# A Greasy Strip Among Acids: A Nanobody on a Rieske Domain-Containing Protein

The target is a Rieske domain-containing protein from Cytophagales, and the site considered here poses a mixed chemical problem. Strand residues Val33, Ala130 and Ile136 offer a small nonpolar surface, and Gly128 and Gly131 leave parts of it without side chains. Around it lie the loop residues Ser28, Phe29 and Pro30 and three acids, Asp31, Asp126 and Asp139. A binder must fit the nonpolar part closely and still satisfy the charged and polar rim.

The binder is a nanobody that meets this surface with its three variable loops, CDR1, CDR2 and CDR3. Structures and binding outcomes alike are computed here, not measured. Residues are numbered sequentially along each chain shown.

Target sequence: MMRKSLFFMLLLGACSSDLSDEAIAPASFPDEVINLNLPAYNDLRTKGWMYINNIGVRGVILYHVPNTQEYYAFERNCTFQPYEACSTVEVHSSGLFMIDPCCSSQFDFSGNPMSAPAVTPLRRYDIGKAGDNTIIITDNIF

Starting nanobody sequence: DVQLVESGGGLVQPGGSLRLSCAASESNFSRYSIAWYRQGPGEQRELVAVILNTGGTDYADSVKGRFTISRDNAKNMVYLLMSNLRPEDTAVYYCNRIRYRPWGQGTQVTVSS

Predicted starting complex, target first:
């Protein structure tokens, strides 16, 4: 009796208002200009990633693709239950993947889910370049 | 979504000057970094100049010292002042928001004696 009730409670949790069917809220922000030579961006050179928390829905993870001149800007709002207050992706302490501690979904540095419950890639914002040392994070979705 | 319209092209002699204009139809223009590109006959489109929403500028090596990009946010305008023009500057010139896919019709610049 009790074990059947626990299974039903788990099923009821899976039937929440279908927040998984709604897109992450639109973000509108001015172009975010990043001068890679400034000390504010040293972490990007040394760690390969950093947070840019003044743009996007819940902030952005800026990632340097190793051994390239390419950068990715990931929206930190997790794609699983995006309206939950805790649904915010971070870089795991290992530095090897991104994780939403709220739901335990993991994402690789292409933004693709590596584990359930998320099944949708993280939103990526398109990045422009100006000269050798400047990138521009736009609100255009890649 | 901002629509940008290029104008000011024409025929000019080598060593001459020309000012291209990039007009936006929307009031959010100041939020965007704008670039001028050009495409010569049989060539790929190349970046010529960029002006950041923060005011910084950068230029392709081939035009440094000859071209000047500027913006007037009150008028929703970006300009490309081209000086000391050369035959190799002959191209269709386009302005666009950085990383924006729809291209305008462009404006033809022809440098010929």
């Amino acid at each position: 009796m009790m074990r059947k009730s626990l299974f039903f409670m788990l099923l009821l949790g899976a039937c929440s208002s279908d927040l998984s069917d709604e897109a992450i809220a639109p973000a509108s922000f001015p172009d975010e200009v990043i001068n890679l030579n400034l000390p504010a961006y040293n972490d990007l050179r040394t760690k390969g990633w950093m947070y840019i928390n003044n743009i996007g829905v819940r902030g952005v993870i800026l990632y340097h693709v190793p051994n390239t001149q390419e950068y990715y800007a990931f929206e930190r709002n997790c794609t699983f239950q995006p309206y939950e207050a805790c649904s915010t992706v971070e870089v795991h302490s290992s530095g090897l993947f991104m994780i939403d501690p709220c739901c335990s979904s993991q994402f690789d540095f292409s933004g693709n889910p590596m584990s359930a419950p998320a099944v949708t890639p993280l939103r990526r914002y398109d990045i422009g370049k100006a000269g050798d040392n400047t990138i521009i994070i736009t609100d255009n979705i890649f | 979504d901002v629509q940008l319209v290029e104008s000011g092209g024409g025929l000019v002699q080598p060593g001459g000057s020309l000012r291209l204009s990039c007009a936006a139809s929307e009031s959010n223009f100041s939020r965007y970094s704008i670039a001028w590109y050009r495409q010569g006959p049989g060539e790929q489109r190349e970046l010529v100049a960029v002006i950041l929403n923060t005011g910084g500028t950068d230029y392709a090596d081939s035009v440094k010292g000859r071209f000047t990009i500027s913006r007037d946010n009150a008028k929703n305008m970006v300009y490309l002042l081209m000086s000391n023009l050369r035959p190799e500057d002959t191209a269709v010139y386009y302005c666009n928001r950085i990383r924006y896919r729809p291209w305008g019709q462009g404006t033809q610049v022809t440098v010929s004696s």

## Arginine 31 to lysine, with tyrosine 32 to arginine

As a result of arginine 31 to lysine and tyrosine 32 to arginine, predicted affinity held at about the same level, and the starting design was kept. Both positions lie in CDR1. Arg31 of the binder had hydrogen-bonded to the target's Ser28 and packed against Phe29 and Pro30; Lys31 kept only the Pro30 packing and the backbone pairing with Asp31. Arg32 formed a salt bridge with the target's Asp139, which Tyr32 had not reached, but the binder's Arg97 lost its own salt bridge with Asp31. A plausible reading is that the new charge pairing offset the lost contacts.

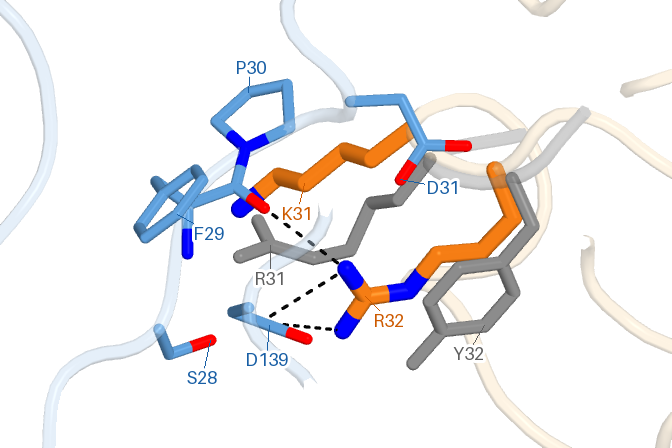
Arginine 31 to lysine and tyrosine 32 to arginine, with the old side chains in gray, the new ones in orange and target residues Ser28, Phe29, Pro30, Asp31 and Asp139 in blue. Here and below, any dashes link polar atoms that lie close in one sampled model; a bond that most other predictions lack is treated as absent in the text.

## Arginine 99 to alanine

With arginine 99 to alanine, the hold of the binder on the target was predicted to tighten, and the replacement was carried forward. Arg99, in CDR3, had been busy: it packed on the target's Asp126, Ile127 and Gly128, formed a salt bridge with Asp126, and hydrogen-bonded to the backbone of Ile127. Ala99 kept only the packing on Asp126. Elsewhere, the binder's Arg31 gained a hydrogen bond to the backbone of Ser28, and Ile98 now packed on Ile136. The contact list alone does not explain a gain after such losses; perhaps the small side chain let its neighbors settle better.

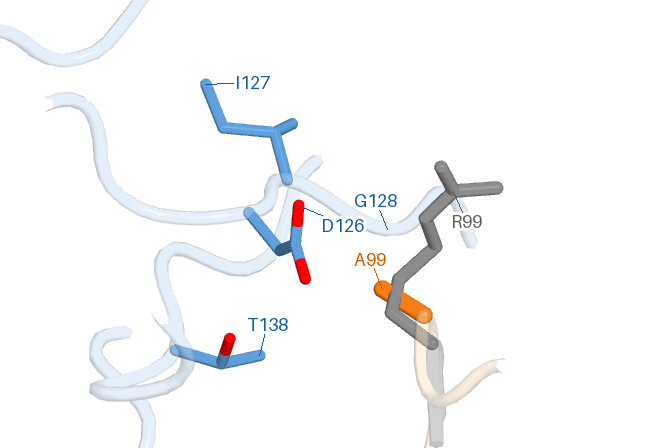
Arginine 99 to alanine, shown with target residues Asp126, Ile127, Gly128 and Thr138.

## Tyrosine 100 to phenylalanine

With tyrosine 100 to phenylalanine, the overall complex seemed, by prediction, just as tightly bound, and the best design so far stayed in place. This CDR3 residue packed on the target's Asn140 before and after the change. The two side chains differ only by a hydroxyl group, and Tyr100 had made no hydrogen bond to the target with it. The likely inference is that the aromatic ring supplied whatever this position contributed.

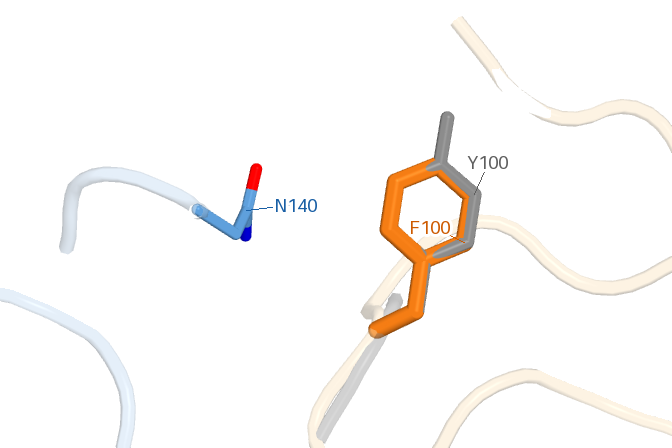
Tyrosine 100 to phenylalanine, shown with target residue Asn140.

## Tyrosine 32 to arginine, with isoleucine 98 to tryptophan

Against the best design so far, the variant with tyrosine 32 to arginine and isoleucine 98 to tryptophan lost heavily on predicted affinity and was set aside. Tyr32 had made only slight contact with the target's Asp31, whereas Ile98, in CDR3, had packed on Gly128 and Ile136. The model gave no dependable placement for the altered interface, so the new contacts cannot be read. Tryptophan is much larger than isoleucine, and crowding is a possible cause, but this pair alone cannot say which replacement did the damage.

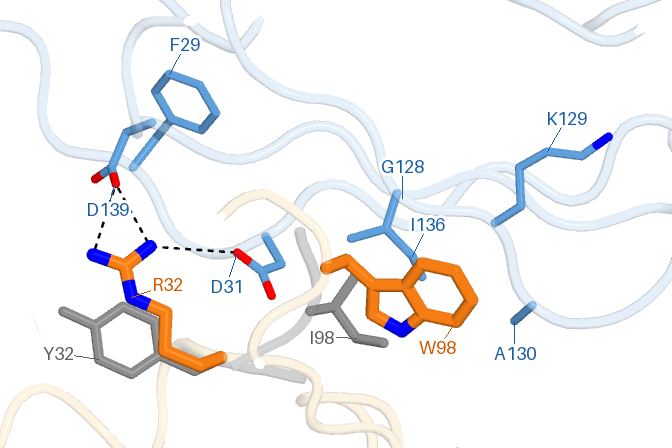
Tyrosine 32 to arginine and isoleucine 98 to tryptophan, shown with target residues Phe29, Asp31, Gly128, Lys129, Ala130, Ile136 and Asp139.

## Isoleucine 98 to leucine

In summary, isoleucine 98 to leucine moved predicted binding to the target sharply downward, and isoleucine was retained. The change is small on paper: both side chains are nonpolar and have the same number of atoms. Leu98 even packed on the same two target residues, Gly128 and Ile136, so the contacts do not account for the size of the loss. What differs is the branching, which in isoleucine begins at the carbon next to the backbone. A close demand on shape is therefore a reasonable, though unproven, explanation.

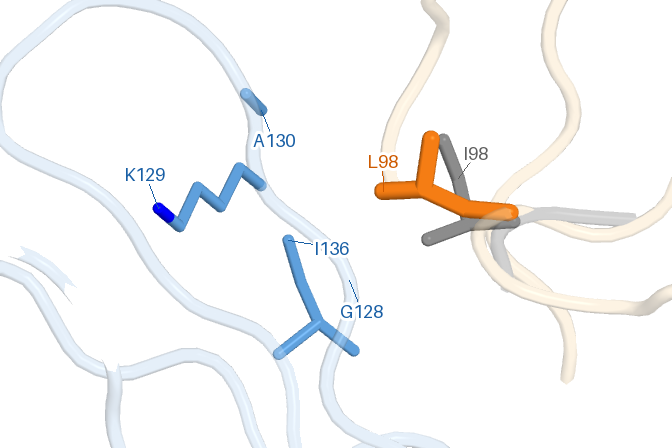
Isoleucine 98 to leucine, shown with target residues Gly128, Lys129, Ala130 and Ile136.

## Isoleucine 98 to phenylalanine

Isoleucine 98 to phenylalanine, within the binding region of the binder, was predicted to disfavor binding to the target strongly, so the best design so far was unchanged. Ile98 had rested on the target's Gly128 and Ile136. With Phe98 the model could not settle on a trustworthy arrangement, and no replacement contacts can be described. Phenylalanine is nonpolar too, which suggests that greasiness alone did not satisfy this spot; its flat, bulkier ring may have fitted poorly.

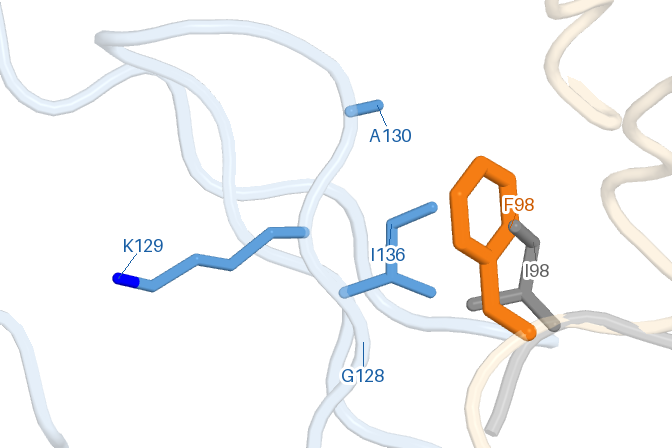
Isoleucine 98 to phenylalanine, shown with target residues Gly128, Lys129, Ala130 and Ile136.

## Asparagine 53 to glycine

As a result of asparagine 53 to glycine, predicted affinity decreased greatly, and asparagine was kept. Asn53 sits in CDR2, where its side chain hydrogen-bonded to the backbone of the target's Asp31. Glycine has no side chain with which to make that bond, and it also gives the loop more freedom. Either effect could have contributed. The modelled position of the variant was too uncertain to show what, if anything, took the bond's place.

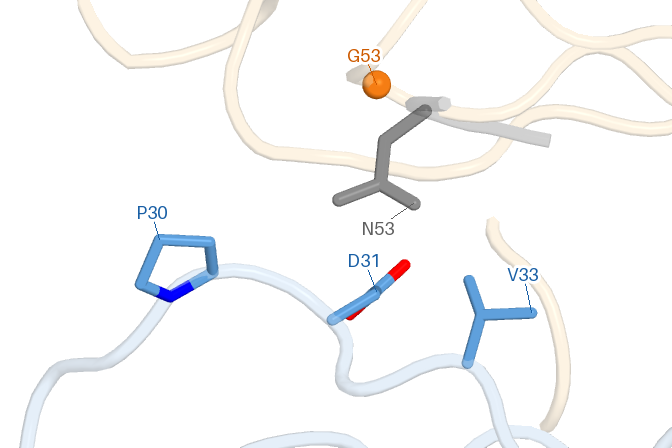
Asparagine 53 to glycine, shown with target residues Pro30, Asp31 and Val33.

## Isoleucine 98 to tryptophan

With isoleucine 98 to tryptophan, the predicted hold of the binder on the target loosened greatly, and the variant was not adopted. Here the replacement stood alone, without the arginine at position 32 that had accompanied it earlier. It was enough by itself to produce a large predicted loss. Once more the packing of Ile98 on the target's Gly128 and Ile136 gave way to an interface without a reliable placement. Excess size remains the simplest inference.

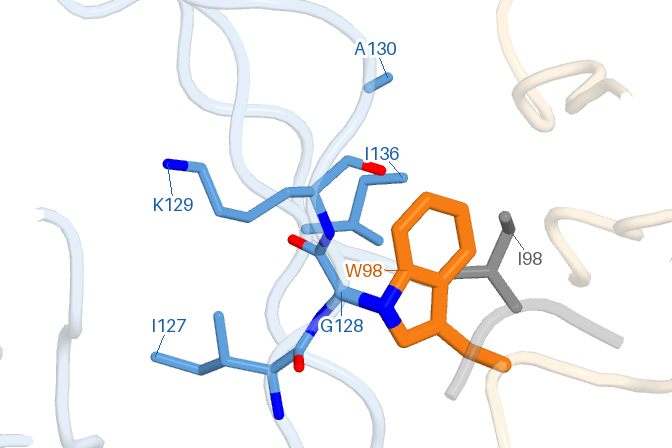
Isoleucine 98 to tryptophan, shown with target residues Ile127, Gly128, Lys129, Ala130 and Ile136.

## Leucine 52 to tyrosine

With leucine 52 to tyrosine, the overall complex seemed, by prediction, more tightly bound, and the replacement joined the best design so far. Leu52, in CDR2, had packed on the target's Val33 and Ile136. Tyr52 kept both contacts and added Ala130 and Thr134. There were costs: the binder's Ser33 lost a side-chain hydrogen bond to Asp31, and Asp58 exchanged its hydrogen bond to the backbone of Gly131 for packing on that residue. The broader coverage by a large aromatic side chain probably outweighed them.

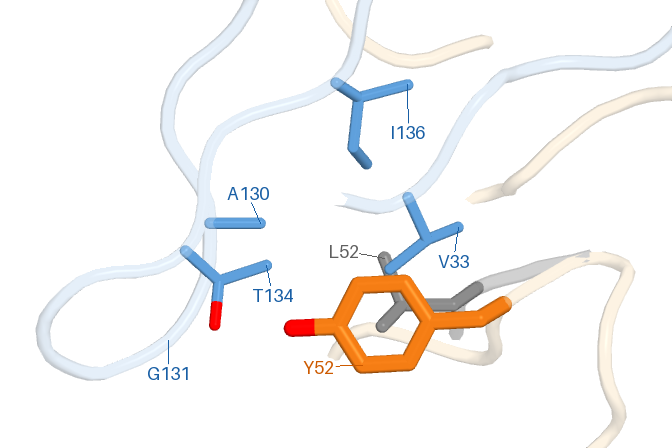
Leucine 52 to tyrosine, shown with target residues Val33, Ala130, Gly131, Thr134 and Ile136.

## Arginine 31 to tryptophan, with tyrosine 32 to arginine

Against the best design so far, the variant with arginine 31 to tryptophan and tyrosine 32 to arginine won on predicted affinity, and both replacements were carried forward. Trp31 packed on the target's Ser28, Phe29 and Pro30 and kept the backbone pairing with Asp31, though Arg31's hydrogen bond to the backbone of Ser28 was gone. Arg32 formed salt bridges with Asp31 and Asp139 and hydrogen-bonded to the backbone of Phe29. An aromatic side chain against Phe29 and Pro30, beside a positive charge facing two acids, is a sensible match, but the pair does not show how the gain was divided.

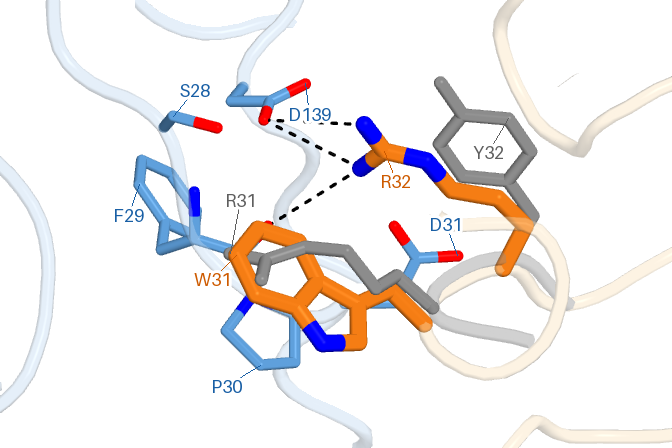
Arginine 31 to tryptophan and tyrosine 32 to arginine, shown with target residues Ser28, Phe29, Pro30, Asp31 and Asp139.

## Aspartate 58 to histidine, with alanine 99 to valine

In summary, aspartate 58 to histidine and alanine 99 to valine moved predicted binding to the target in neither direction, and neither was adopted. In CDR2, His58 packed on the target's Ala130 and hydrogen-bonded to the backbone of Gly131, where Asp58 had only packed on Gly131. In CDR3, Val99 added Thr138 to the existing packing on Asp126. Meanwhile the binder's Val50 lost its contact with Ala130. These gains and that loss may have balanced, though the separate effects remain unknown.

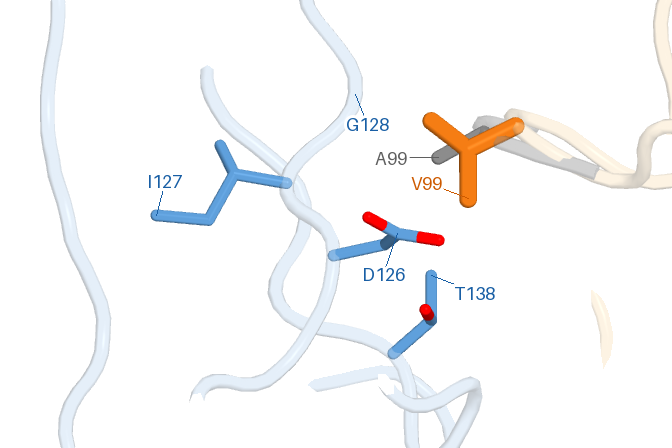
Alanine 99 to valine, shown with target residues Asp126, Ile127, Gly128 and Thr138.

## Arginine 32 to lysine

Arginine 32 to lysine, within the binding region of the binder, was predicted to have a neutral influence on binding to the target, and arginine stayed. Arg32 had made salt bridges with the target's Asp31 and Asp139 and a hydrogen bond to the backbone of Phe29. Lys32 was left with only a slight contact to Asp31. Lysine keeps the positive charge, so a general attraction to the nearby acids may have been sufficient; the modelled arginine contacts, at least, did not appear essential.

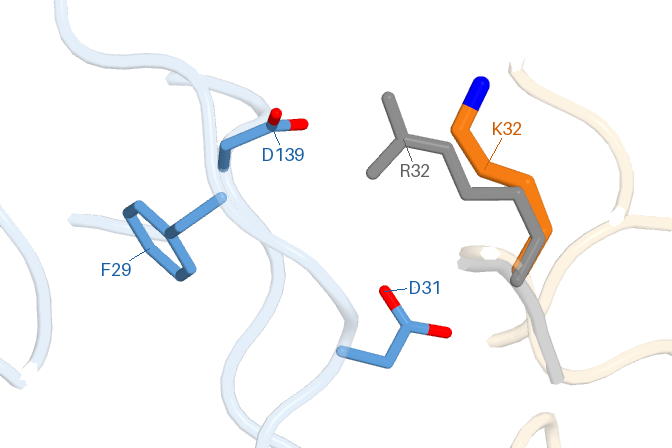
Arginine 32 to lysine, shown with target residues Phe29, Asp31 and Asp139.

## Serine 33 to asparagine, with valine 50 to isoleucine

As a result of serine 33 to asparagine and valine 50 to isoleucine, predicted affinity decreased greatly, and both original residues were kept. Asn33, in CDR1, retained the backbone hydrogen bond to the target's Asp31 and newly packed on Ile136. Ile50, in CDR2, still packed on Ala130. Nearby, however, the binder's Tyr52 lost Thr134 and Asp58 lost Gly131. Both new side chains are larger than the old, so crowding that disturbed these neighbors is a fair inference, but the two effects cannot be separated.

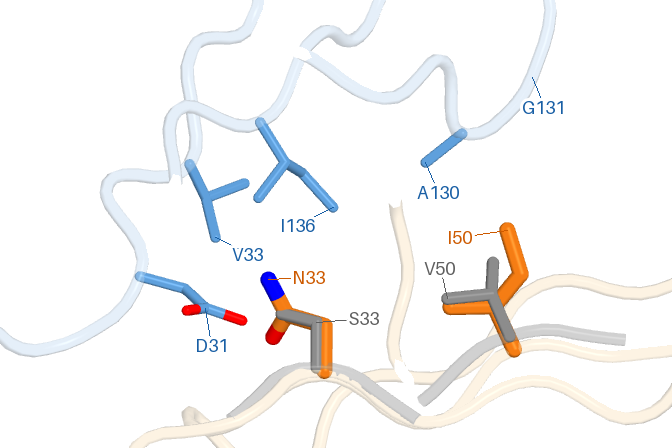
Serine 33 to asparagine and valine 50 to isoleucine, shown with target residues Asp31, Val33, Ala130, Gly131 and Ile136.

## Isoleucine 98 to threonine

With isoleucine 98 to threonine, the predicted hold of the binder on the target was essentially unchanged, and isoleucine remained. Thr98 kept the packing on the target's Ile136 but lost that on Gly128. Threonine is smaller and more polar than isoleucine, yet it too branches at the carbon next to the backbone. Leucine, phenylalanine and tryptophan do not, and all three fared far worse here. The pattern hints that shape close to the backbone mattered more than nonpolar bulk.

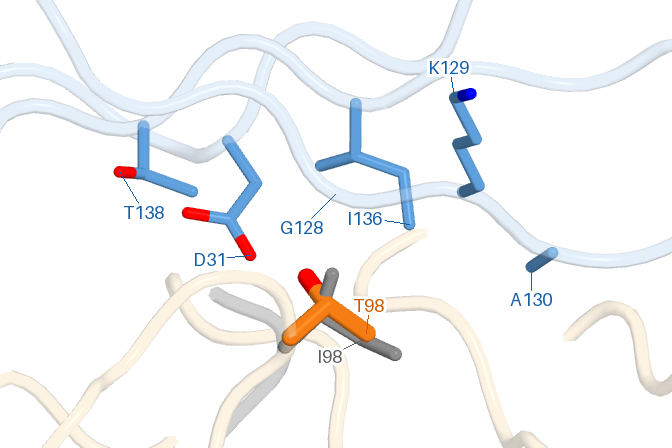
Isoleucine 98 to threonine, shown with target residues Asp31, Gly128, Lys129, Ala130, Ile136 and Thr138.

## Tryptophan 31 to valine, with tyrosine 100 to serine

With tryptophan 31 to valine and tyrosine 100 to serine, the overall complex seemed, by prediction, more loosely bound, and the pair was rejected. Val31 kept the packing on the target's Pro30 and the backbone pairing with Asp31 but lost Ser28 and Phe29. Ser100 made no lasting contact with the target, whereas Tyr100 had packed on Asn140. The binder's Arg101 also lost its salt bridge with Asp126. Removing two aromatic side chains plausibly cost packing surface, though the loss cannot be assigned to either one.

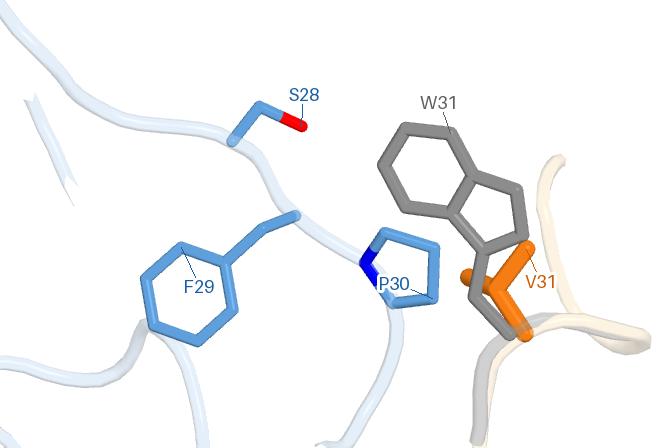
Tryptophan 31 to valine, shown with target residues Ser28, Phe29 and Pro30.

## Alanine 99 to glutamate

Against the best design so far, the alanine 99 to glutamate variant lost on predicted affinity, and alanine was kept. Glu99 packed on the target's Ile127 and Gly128, whereas Ala99 had packed on Asp126. More contact did not mean a better outcome. Glutamate brings a negative charge close to the acidic Asp126, and repulsion between them is a likely contributor.

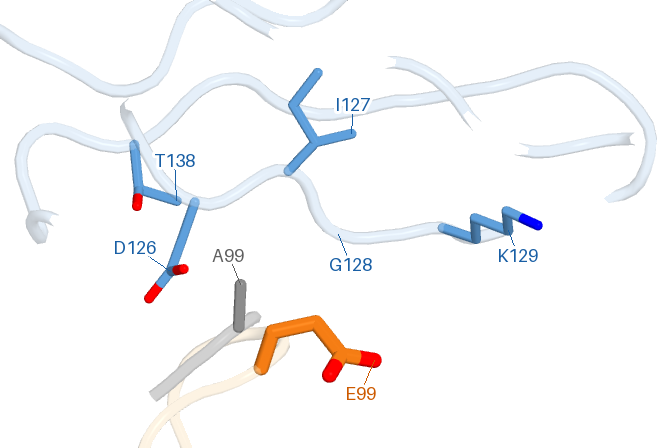
Alanine 99 to glutamate, shown with target residues Asp126, Ile127, Gly128, Lys129 and Thr138.

## The resulting design

The best design overall carried arginine 31 to tryptophan, tyrosine 32 to arginine, leucine 52 to tyrosine and arginine 99 to alanine. It was predicted to bind far better than the starting nanobody, with a confidently modelled interface.

Final nanobody sequence: DVQLVESGGGLVQPGGSLRLSCAASESNFSWRSIAWYRQGPGEQRELVAVIYNTGGTDYADSVKGRFTISRDNAKNMVYLLMSNLRPEDTAVYYCNRIAYRPWGQGTQVTVSS

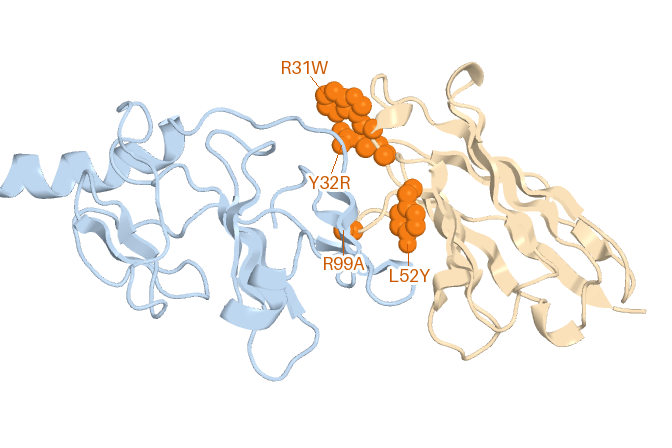
The whole final complex, with the target in pale blue, the binder in pale orange and the side chains that differ from the start as orange spheres.

## What this target wants from a binder

The predictions favor a binder that covers the nonpolar strip with well-shaped side chains and meets the acidic rim with positive charge. In CDR2, tyrosine at position 52 suits the patch formed by the target's Val33, Ala130, Thr134 and Ile136, and asparagine at 53 is worth keeping for its hydrogen bond to the backbone of Asp31. Position 98 in CDR3 is the most exacting: isoleucine or threonine is tolerated, while leucine, phenylalanine and tryptophan are best avoided.

In CDR1, a broad aromatic residue at 31 beside a positive residue at 32 is favored as a combination, and either arginine or lysine serves at 32. Position 99 favors a small, uncharged side chain; alanine outperformed arginine and glutamate, and valine was tolerated alongside a change at 58. An aromatic ring at 100 appears sufficient without its hydroxyl, though the value of the ring itself was tested only together with a change at 31. Enlarging 33 and 50 together is unwise, with the culprit unresolved. Above all, contact counts are a poor guide here: fit and charge explain more, and some results remain unexplained.